Interviewer: What is the starting design, and how does it sit on its target, the alkyl hydroperoxide reductase/thiol specific antioxidant/Mal allergen from Weeksella?

The target: MNKLISFYFFMLFIWSGIVFGQKIPQTDKKIFTEDVLHQTVKNRALDDVSLQSILQEQRGEVVVLYFWSSWCKDCLVGFPKLKTLQQKNPKVKFIFFSLDKTQKAWEKAIDKYALQGDHYWFSSGWENPFNNYIDLNWVPRYLLLNREGNIAKYYTIQADDQELQQAMNQL

The starting minibinder, 79 residues long: SILLDIVEALAKAGDEESKEILREMKVELKEILPIAEYLRDNVDDSDENRDKGKALSMIIGKQVVDIELALDIIDEALN

Predicted structure:
């Protein structure tokens, strides 16, 4: 017992060499460029799907892009408020992008927390043209798109953020 | 992760010695899991410690996910 616990905590310190910090973006992006929309994600069948095709399918709808992971405490704590936001906005499309390291972690968390919406997985991880373009360095993250597929609210990390709710009301 | 690699290898071996090791690991992982969850949830992330605390919480949270996945693999292998 004590050996396994000691080894476990030692492995936590060794395995955790990368430290992420929240950095509030200095400049808000308003539109997506064609080159970043070529980025692909996995759908639940594990097919590669481009961000372009995902967003084109949603044209005419107000869209919330939600970036999360199963290892993210702030994501887990925030799920009740996210579900309230979905219930209050039944016509808004919610698209979930997971940053989990494995498919199994991603799929298990969808089921465990009963997350409703369209689900995709960045199997490529954090670093790619799309995530870099939107300054994705923190989860949870919300990105609000208007009916033209352009960015209406660029940086939000809470479902009950007043600026997010005000932006959604204007759409 | 090293934990998942070890558990997967023992599950694939499938012999009785490997299954005994998995049974012992299951007991210990079930004891560790609530401790890891407590640490994840109780890291000081207030004030000037916000970024460091949240990063540490995320690191611990990744280990919680690995323990949960390991327990699933063990349960399948022992079923």
């Amino acid at each position: 017992m004590n050996k396994l616990i000691s080894f476990y905590f030692f492995m936590l310190f060794i395995w955790s060499g990368i430290v992420f910090g929240q950095k509030i973006p200095q400049t808000d992006k308003k539109i997506f460029t064609e080159d970043v929309l070529h980025q692909t994600v996995k759908n639940r069948a594990l097919d590669d799907v481009s961000l372009q095709s995902i967003l084109q399918e949603q044209r005419g709808e107000v869209v919330v892009l939600y970036f999360w992971s199963s290892w993210c405490k702030d994501c887990l704590v925030g799920f009740p408020k996210l579900k309230t936001l979905q219930q209050k906005n039944p016509k808004v499309k919610f698209i979930f992008f997971s940053l989990d390291k494995t498919q199994k972690a991603w799929e298990k968390a969808i089921d465990k927390y009963a997350l409703q919406g369209d689900h995709y997985w960045f199997s490529s991880g954090w670093e790619n043209p799309f995530n870099n373009y939107i300054d994705l360095n923190w989860v949870p993250r919300y990105l609000l798109l208007n009916r033209e597929g352009n960015i209406a609210k660029y940086y939000t990390i809470q479902a009950d953020d007043q600026e997010l709710q005000q932006a959604m009301n204007q759409l | 992760s090293i934990l998942l690699d070890i558990v997967e290898a023992l599950a694939k071996a499938g012999d009785e010695e490997s299954k005994e090791i998995l049974r012992e690991m299951k007991v210990e992982l079930k004891e560790i899991l609530p401790i890891a969850e407590y640490l994840r949830d109780n890291v000081d992330d207030s004030d000037e410690n916000r970024d460091k605390g949240k990063a540490l919480s995320m690191i611990i949270g990744k280990q919680v996910v690995d323990i949960e996945l390991a327990l699933d693999i063990i349960d399948e292998a022992l079923n």

Designer: All structures and binding effects here are computed, not measured. The binder's third helix lays M58, K62 and V65 against target W71, while its E68 and D72 form salt bridges with target K112 and K108. Other binder residues reach target K73, D74, W138 and the hydrophobic N-terminal stretch.

Interviewer: Binder M58 rests against target W71 and W138. Up, down or flat: how does the replacement M58N affect binding?

Designer: Up, in the prediction, so this becomes the running best. N58 keeps target W71 and lets go of W138. A shorter, polar side chain may fit more easily beside that ring, though the contacts alone don't explain the gain.

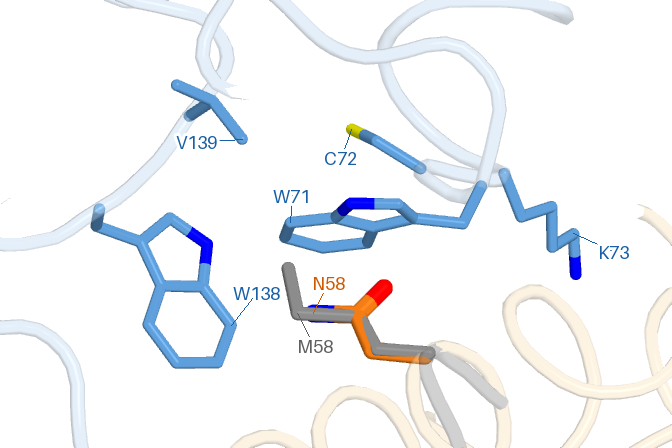
M58N near target W71, K73 and W138, with the old side chain gray, the new one orange and target residues blue. Throughout, dashed lines are the polar contacts of just the one model drawn; the text follows the consensus of the predictions, so the two can differ.

Interviewer: Binder K54 forms a salt bridge with target D74 and touches W138, while binder I60 meets target F13. Do K54F and I60V improve recognition?

Designer: No, predicted recognition worsens sharply, and the binder has no reliable placement. Phenylalanine cannot pair with an acid, which may matter, but the two replacements can't be separated.

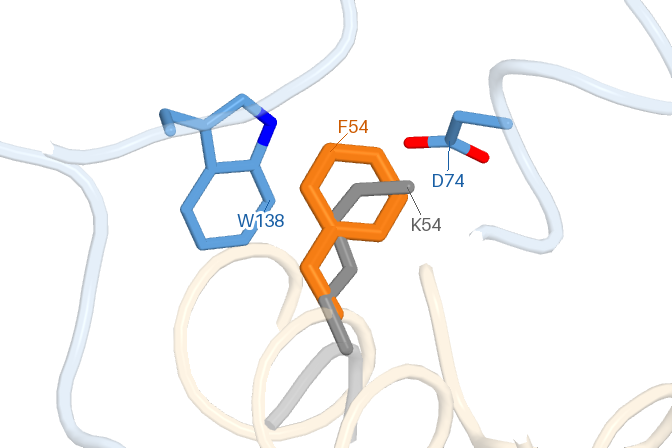
K54F with target D74 and W138.

Interviewer: In the running best, I2 touches target Y8. How's binding affected by I2L?

Designer: It isn't, really, as modelled, so I2 stays. Leucine makes no lasting target contact, suggesting the old one contributes little.

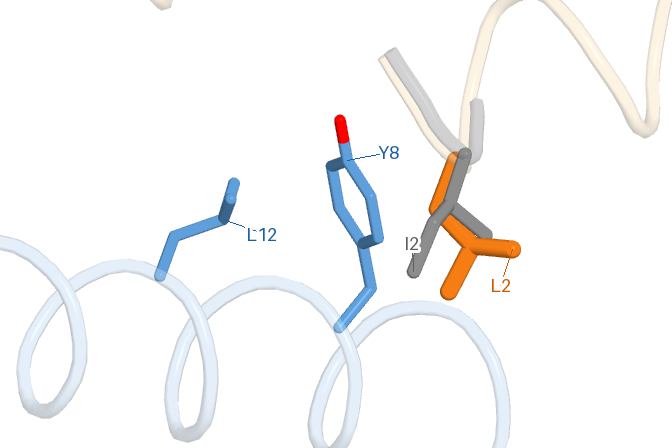
I2L with target Y8 and L12.

Interviewer: Binder G61, in the third helix, just grazes target W71. Tighter or looser after G61V?

Designer: Much looser, by prediction, with no trustworthy bound arrangement. Glycine probably lets the helix approach the tryptophan closely, leaving no room for a branched side chain.

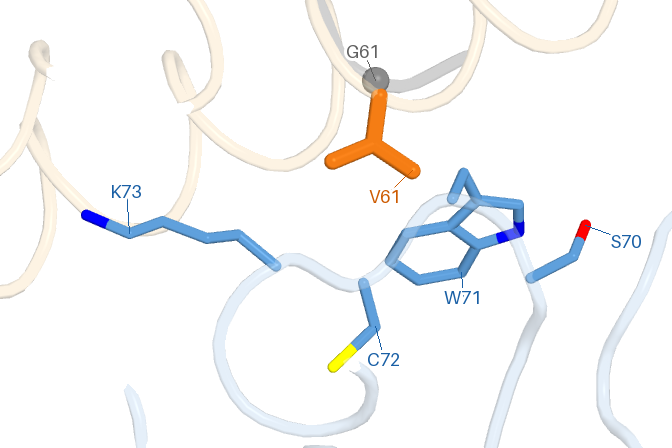
G61V with target S70, W71, C72 and K73.

Interviewer: Binder E28 hydrogen-bonds to target N2, R40 leans on target K73, and K54 pairs with target D74. Up, down or flat with E28D, R40E and K54S?

Designer: Far down, computationally, and the docking becomes uncertain. Removing the K54 salt bridge is again a suspect, but so are shortening E28 and reversing the charge at position 40.

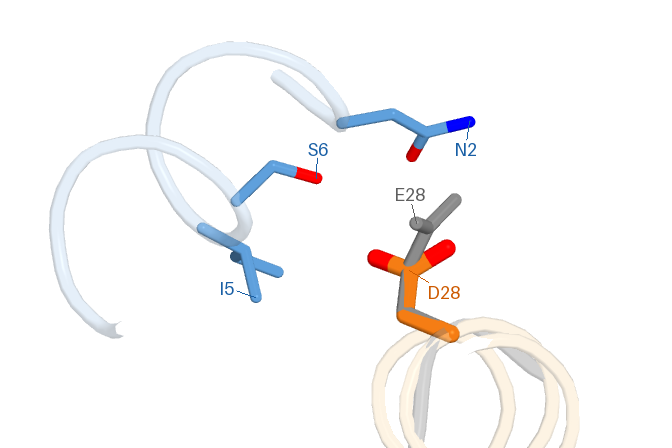
E28D with target N2, I5 and S6.

Interviewer: Besides E28's bond to target N2, binder D41 has a backbone hydrogen bond with target K73, and R50 bonds to target Q22. Do E28A, D41N and R50N improve recognition?

Designer: No, it is predicted to worsen. A28 and N50 lose regular contact, and N41 only brushes target K73. The lost hydrogen bonds plausibly account for it, in unknown shares.

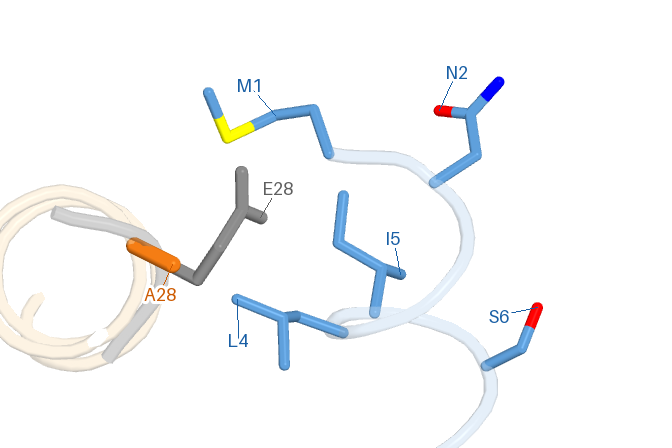
E28A with target N2, I5 and S6.

Interviewer: Binder S57 lightly touches target W71 and K73. How's binding affected by S57I plus R50N, which replaces the partner of target Q22?

Designer: Very negatively, the prediction says, with no clear binding position. Isoleucine may crowd the third helix's close approach, though it is never tried alone.

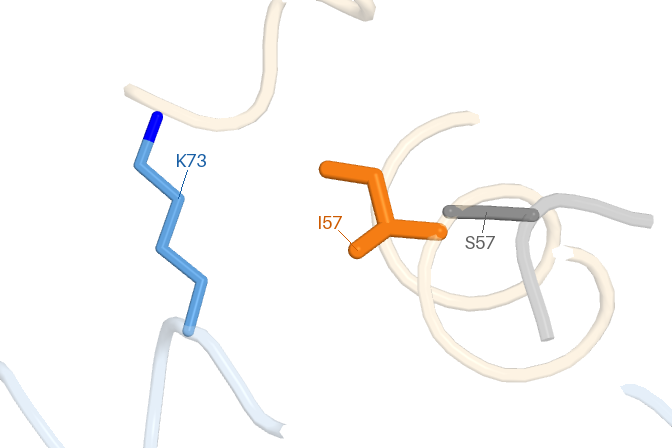
S57I with target K73.

Interviewer: Binder L29 has no consistent target contact, D45 pairs with target K73, and I67 skims target F9. Tighter or looser after L29Y, D45L and I67K?

Designer: Far looser, as computed, and no dependable complex emerges. A salt-bridge partner disappears, and replacing two hydrophobic helix residues might disturb the binder's own packing.

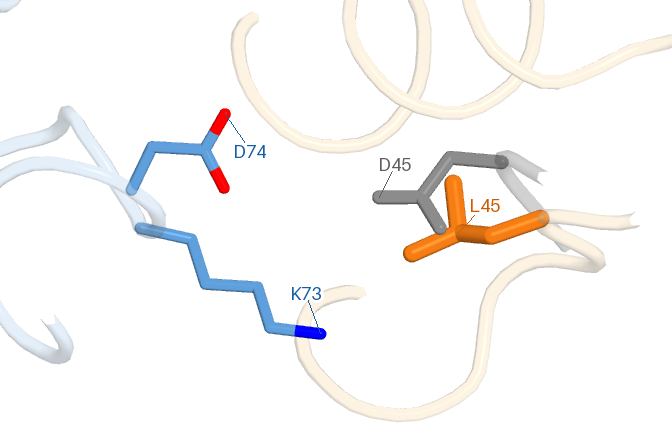
D45L with target K73 and D74.

Interviewer: Binder R40 touches target K73, while K54 and D72 pair with target D74 and K108. Up, down or flat with R40I, K54L and D72F?

Designer: Steeply down in the model, which cannot place the binder with confidence. Hydrophobic side chains probably suit these charged partners poorly. The running best still carries only M58N.

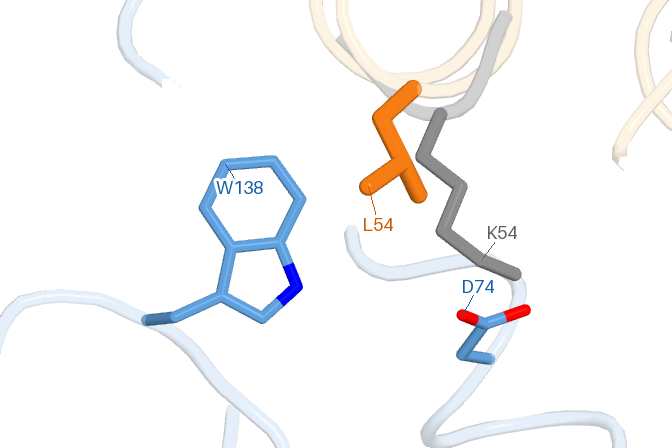
K54L with target D74 and W138.

Interviewer: Binder I2 touches target Y8, D51 has no settled partner, and K62 lies on target W71. Do I2E, D51A and K62M improve recognition?

Designer: Yes, predicted recognition improves, and all three carry forward. M62 touches target W71 and K101, while E2 and A51 make no stable contact. Binder K54 gains a hydrogen bond to the backbone of target V139 but stops packing against D74, and binder D41 loses its bond to target K73. Removing a positive charge near target K101 could help, but no single replacement can take the credit.

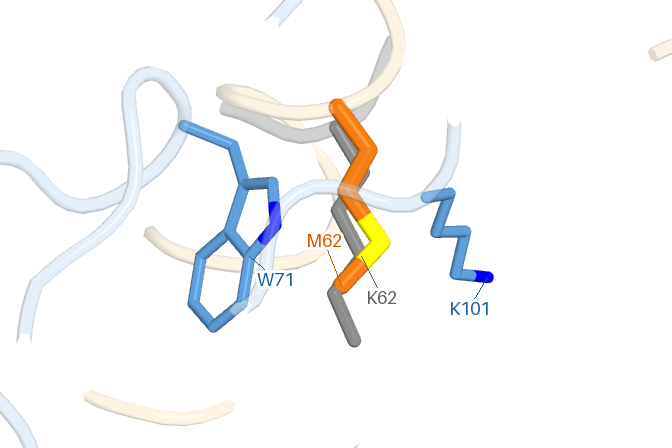
K62M with target W71 and K101.

Interviewer: Binder L69 nestles against target K104 and A105. How's binding affected by L69D?

Designer: Very negatively, by prediction, leaving no convincing placement. Despite the nearby lysines, this spot seems to want a nonpolar group, which can cover the alanine and a lysine's hydrocarbon stem.

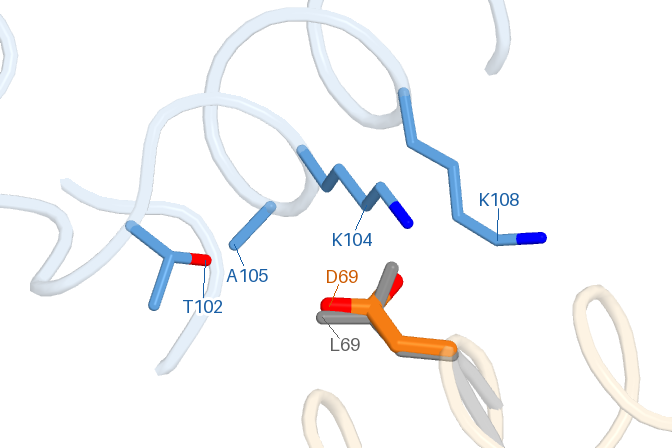
L69D with target K104, A105 and K108.

Interviewer: Binder R50 now touches target W138, V65 sits among target S70, W71 and A105, and D72 pairs with target K108. Tighter or looser after R50M, V65L and D72E?

Designer: Much looser is the prediction, with the complex unresolved. V65L and D72E preserve chemistry but add length, which a snug interface may not tolerate. R50M could also contribute.

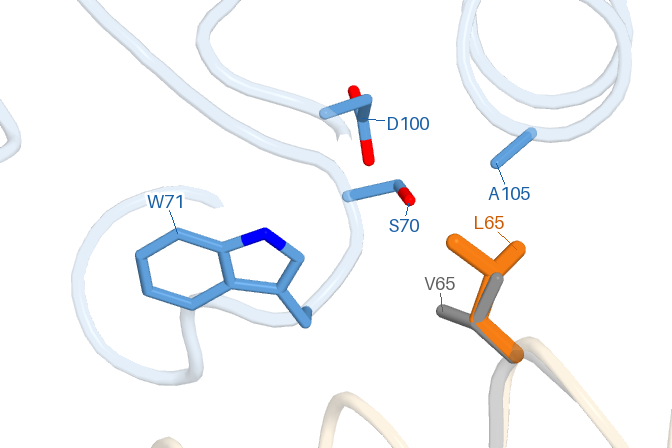
V65L with target S70, W71, D100 and A105.

Interviewer: Neither S46 nor D66 of the binder holds a target contact. Up, down or flat with S46G and D66E?

Designer: Down, as modelled. Neither new residue engages the target, but the salt bridge to target K73 passes from binder D45 to D44, and the second helix picks up target L4 and Y8. Glycine may loosen the loop, though the cause is unclear.

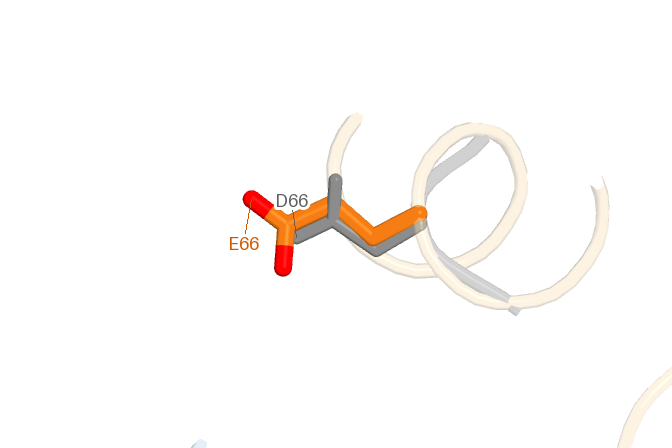
D66E, with no target residue close enough to draw.

Interviewer: Binder K12, in the first helix, and L56, at the start of the third, also lack regular target contacts. Do K12A and L56P improve recognition?

Designer: Yes, it improves in the prediction, and both join the running best. Neither new residue engages the target, but the binder shifts. Its K52 gains packing and a backbone hydrogen bond with target W126, plus a salt bridge with target E127. Its K54 gives up target D74 and W138. Proline may reshape the adjoining loop, though K12A's share is unknown.

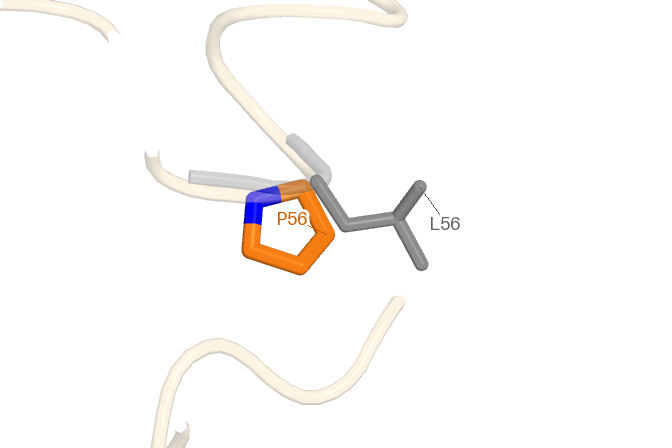
L56P, with no target residue close enough to draw.

Interviewer: Binder E68 forms a salt bridge with target K112. How's binding affected by E68K?

Designer: Negatively, by a large computed margin, with no reliable docking. The reversal probably turns attraction into repulsion along the target's lysine-rich helix.

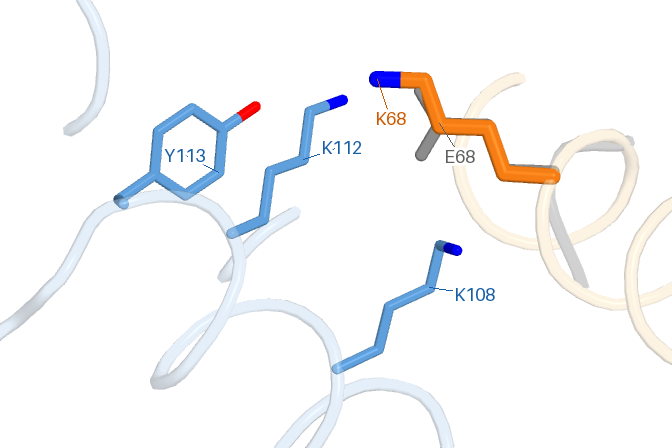
E68K with target K108, K112 and Y113.

Interviewer: Binder R40, in the second helix, still leans on target K73. Tighter or looser after R40L?

Designer: Looser, the model says. L40 keeps that contact and adds a backbone hydrogen bond, but the binder shifts. It gains contacts with target N2, S6 and F13, while its S57 leaves target K73 and its V65 leaves target A105. Those third-helix contacts may be worth more than the new ones.

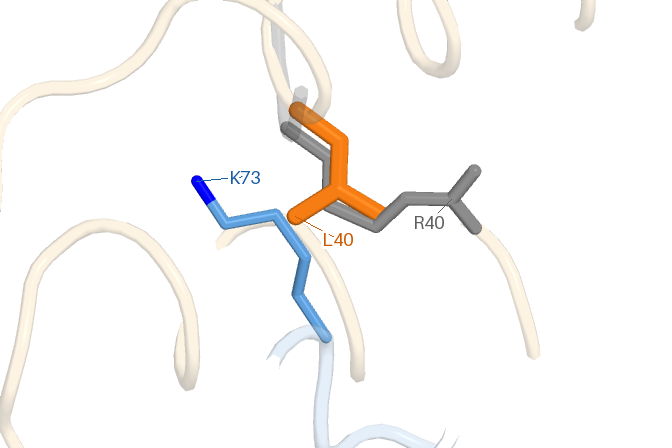
R40L with target K73.

Interviewer: Binder M62 touches target W71 and K101, while E2 and Q63 have no persistent partners. Up, down or flat with E2I, M62K and Q63A?

Designer: About flat, by prediction, so the running best stands. K62 keeps target W71 without K101, and I2 and A63 remain unengaged. Undoing two earlier replacements at little apparent cost suggests neither is essential in this background.

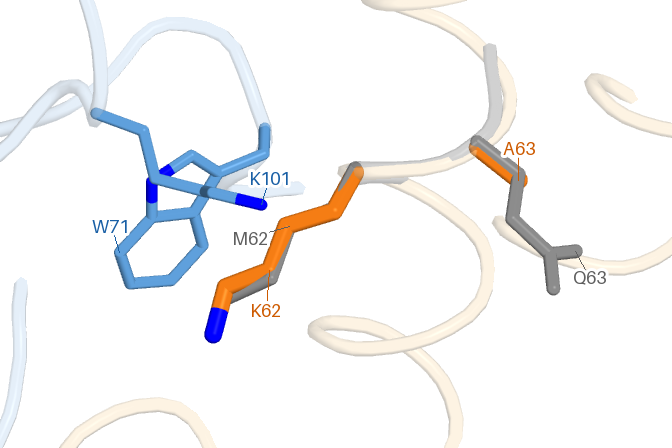
M62K and Q63A with target W71 and K101.

Interviewer: Which design comes out best overall?

Designer: The one carrying I2E, K12A, D51A, L56P, M58N and K62M: SELLDIVEALAAAGDEESKEILREMKVELKEILPIAEYLRDNVDDSDENRAKGKAPSNIIGMQVVDIELALDIIDEALN

It is predicted to bind far better than the start, with a confidently modelled interface.

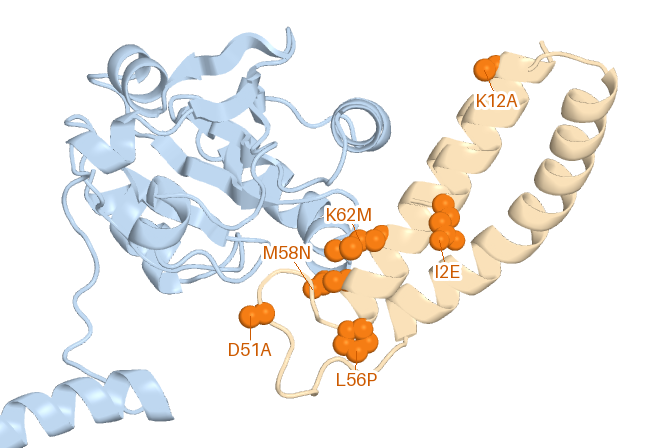
The whole final complex, with the target pale blue, the binder pale orange and side chains that differ from the start as orange spheres.

Interviewer: So what does this target want from a binder?

Designer: The predictions favor a helix fitted closely against target W71, with glycine at binder position 61, asparagine over methionine at 58, and either methionine or lysine at 62. Compact S57 and V65 look worth keeping, though larger residues there are only tried alongside other replacements. Farther along, the predictions favor nonpolar L69 against target K104 and A105, flanked by acids at 68 and 72 for target K112 and K108.

Elsewhere, arginine beats leucine at binder position 40, beside target K73. The favored loop puts small A51 and A55 against target N137 and W138, with K52 reaching target W126, E127 and N137. Residues outside the interface, perhaps P56, appear to help arrange it.

The predictions argue against bulk at 61, an acid at 69 and a positive charge at 68, and suggest caution in trading salt bridges for hydrophobic side chains. Extra contacts with the target's N-terminal stretch seem a poor exchange for a closely seated third helix.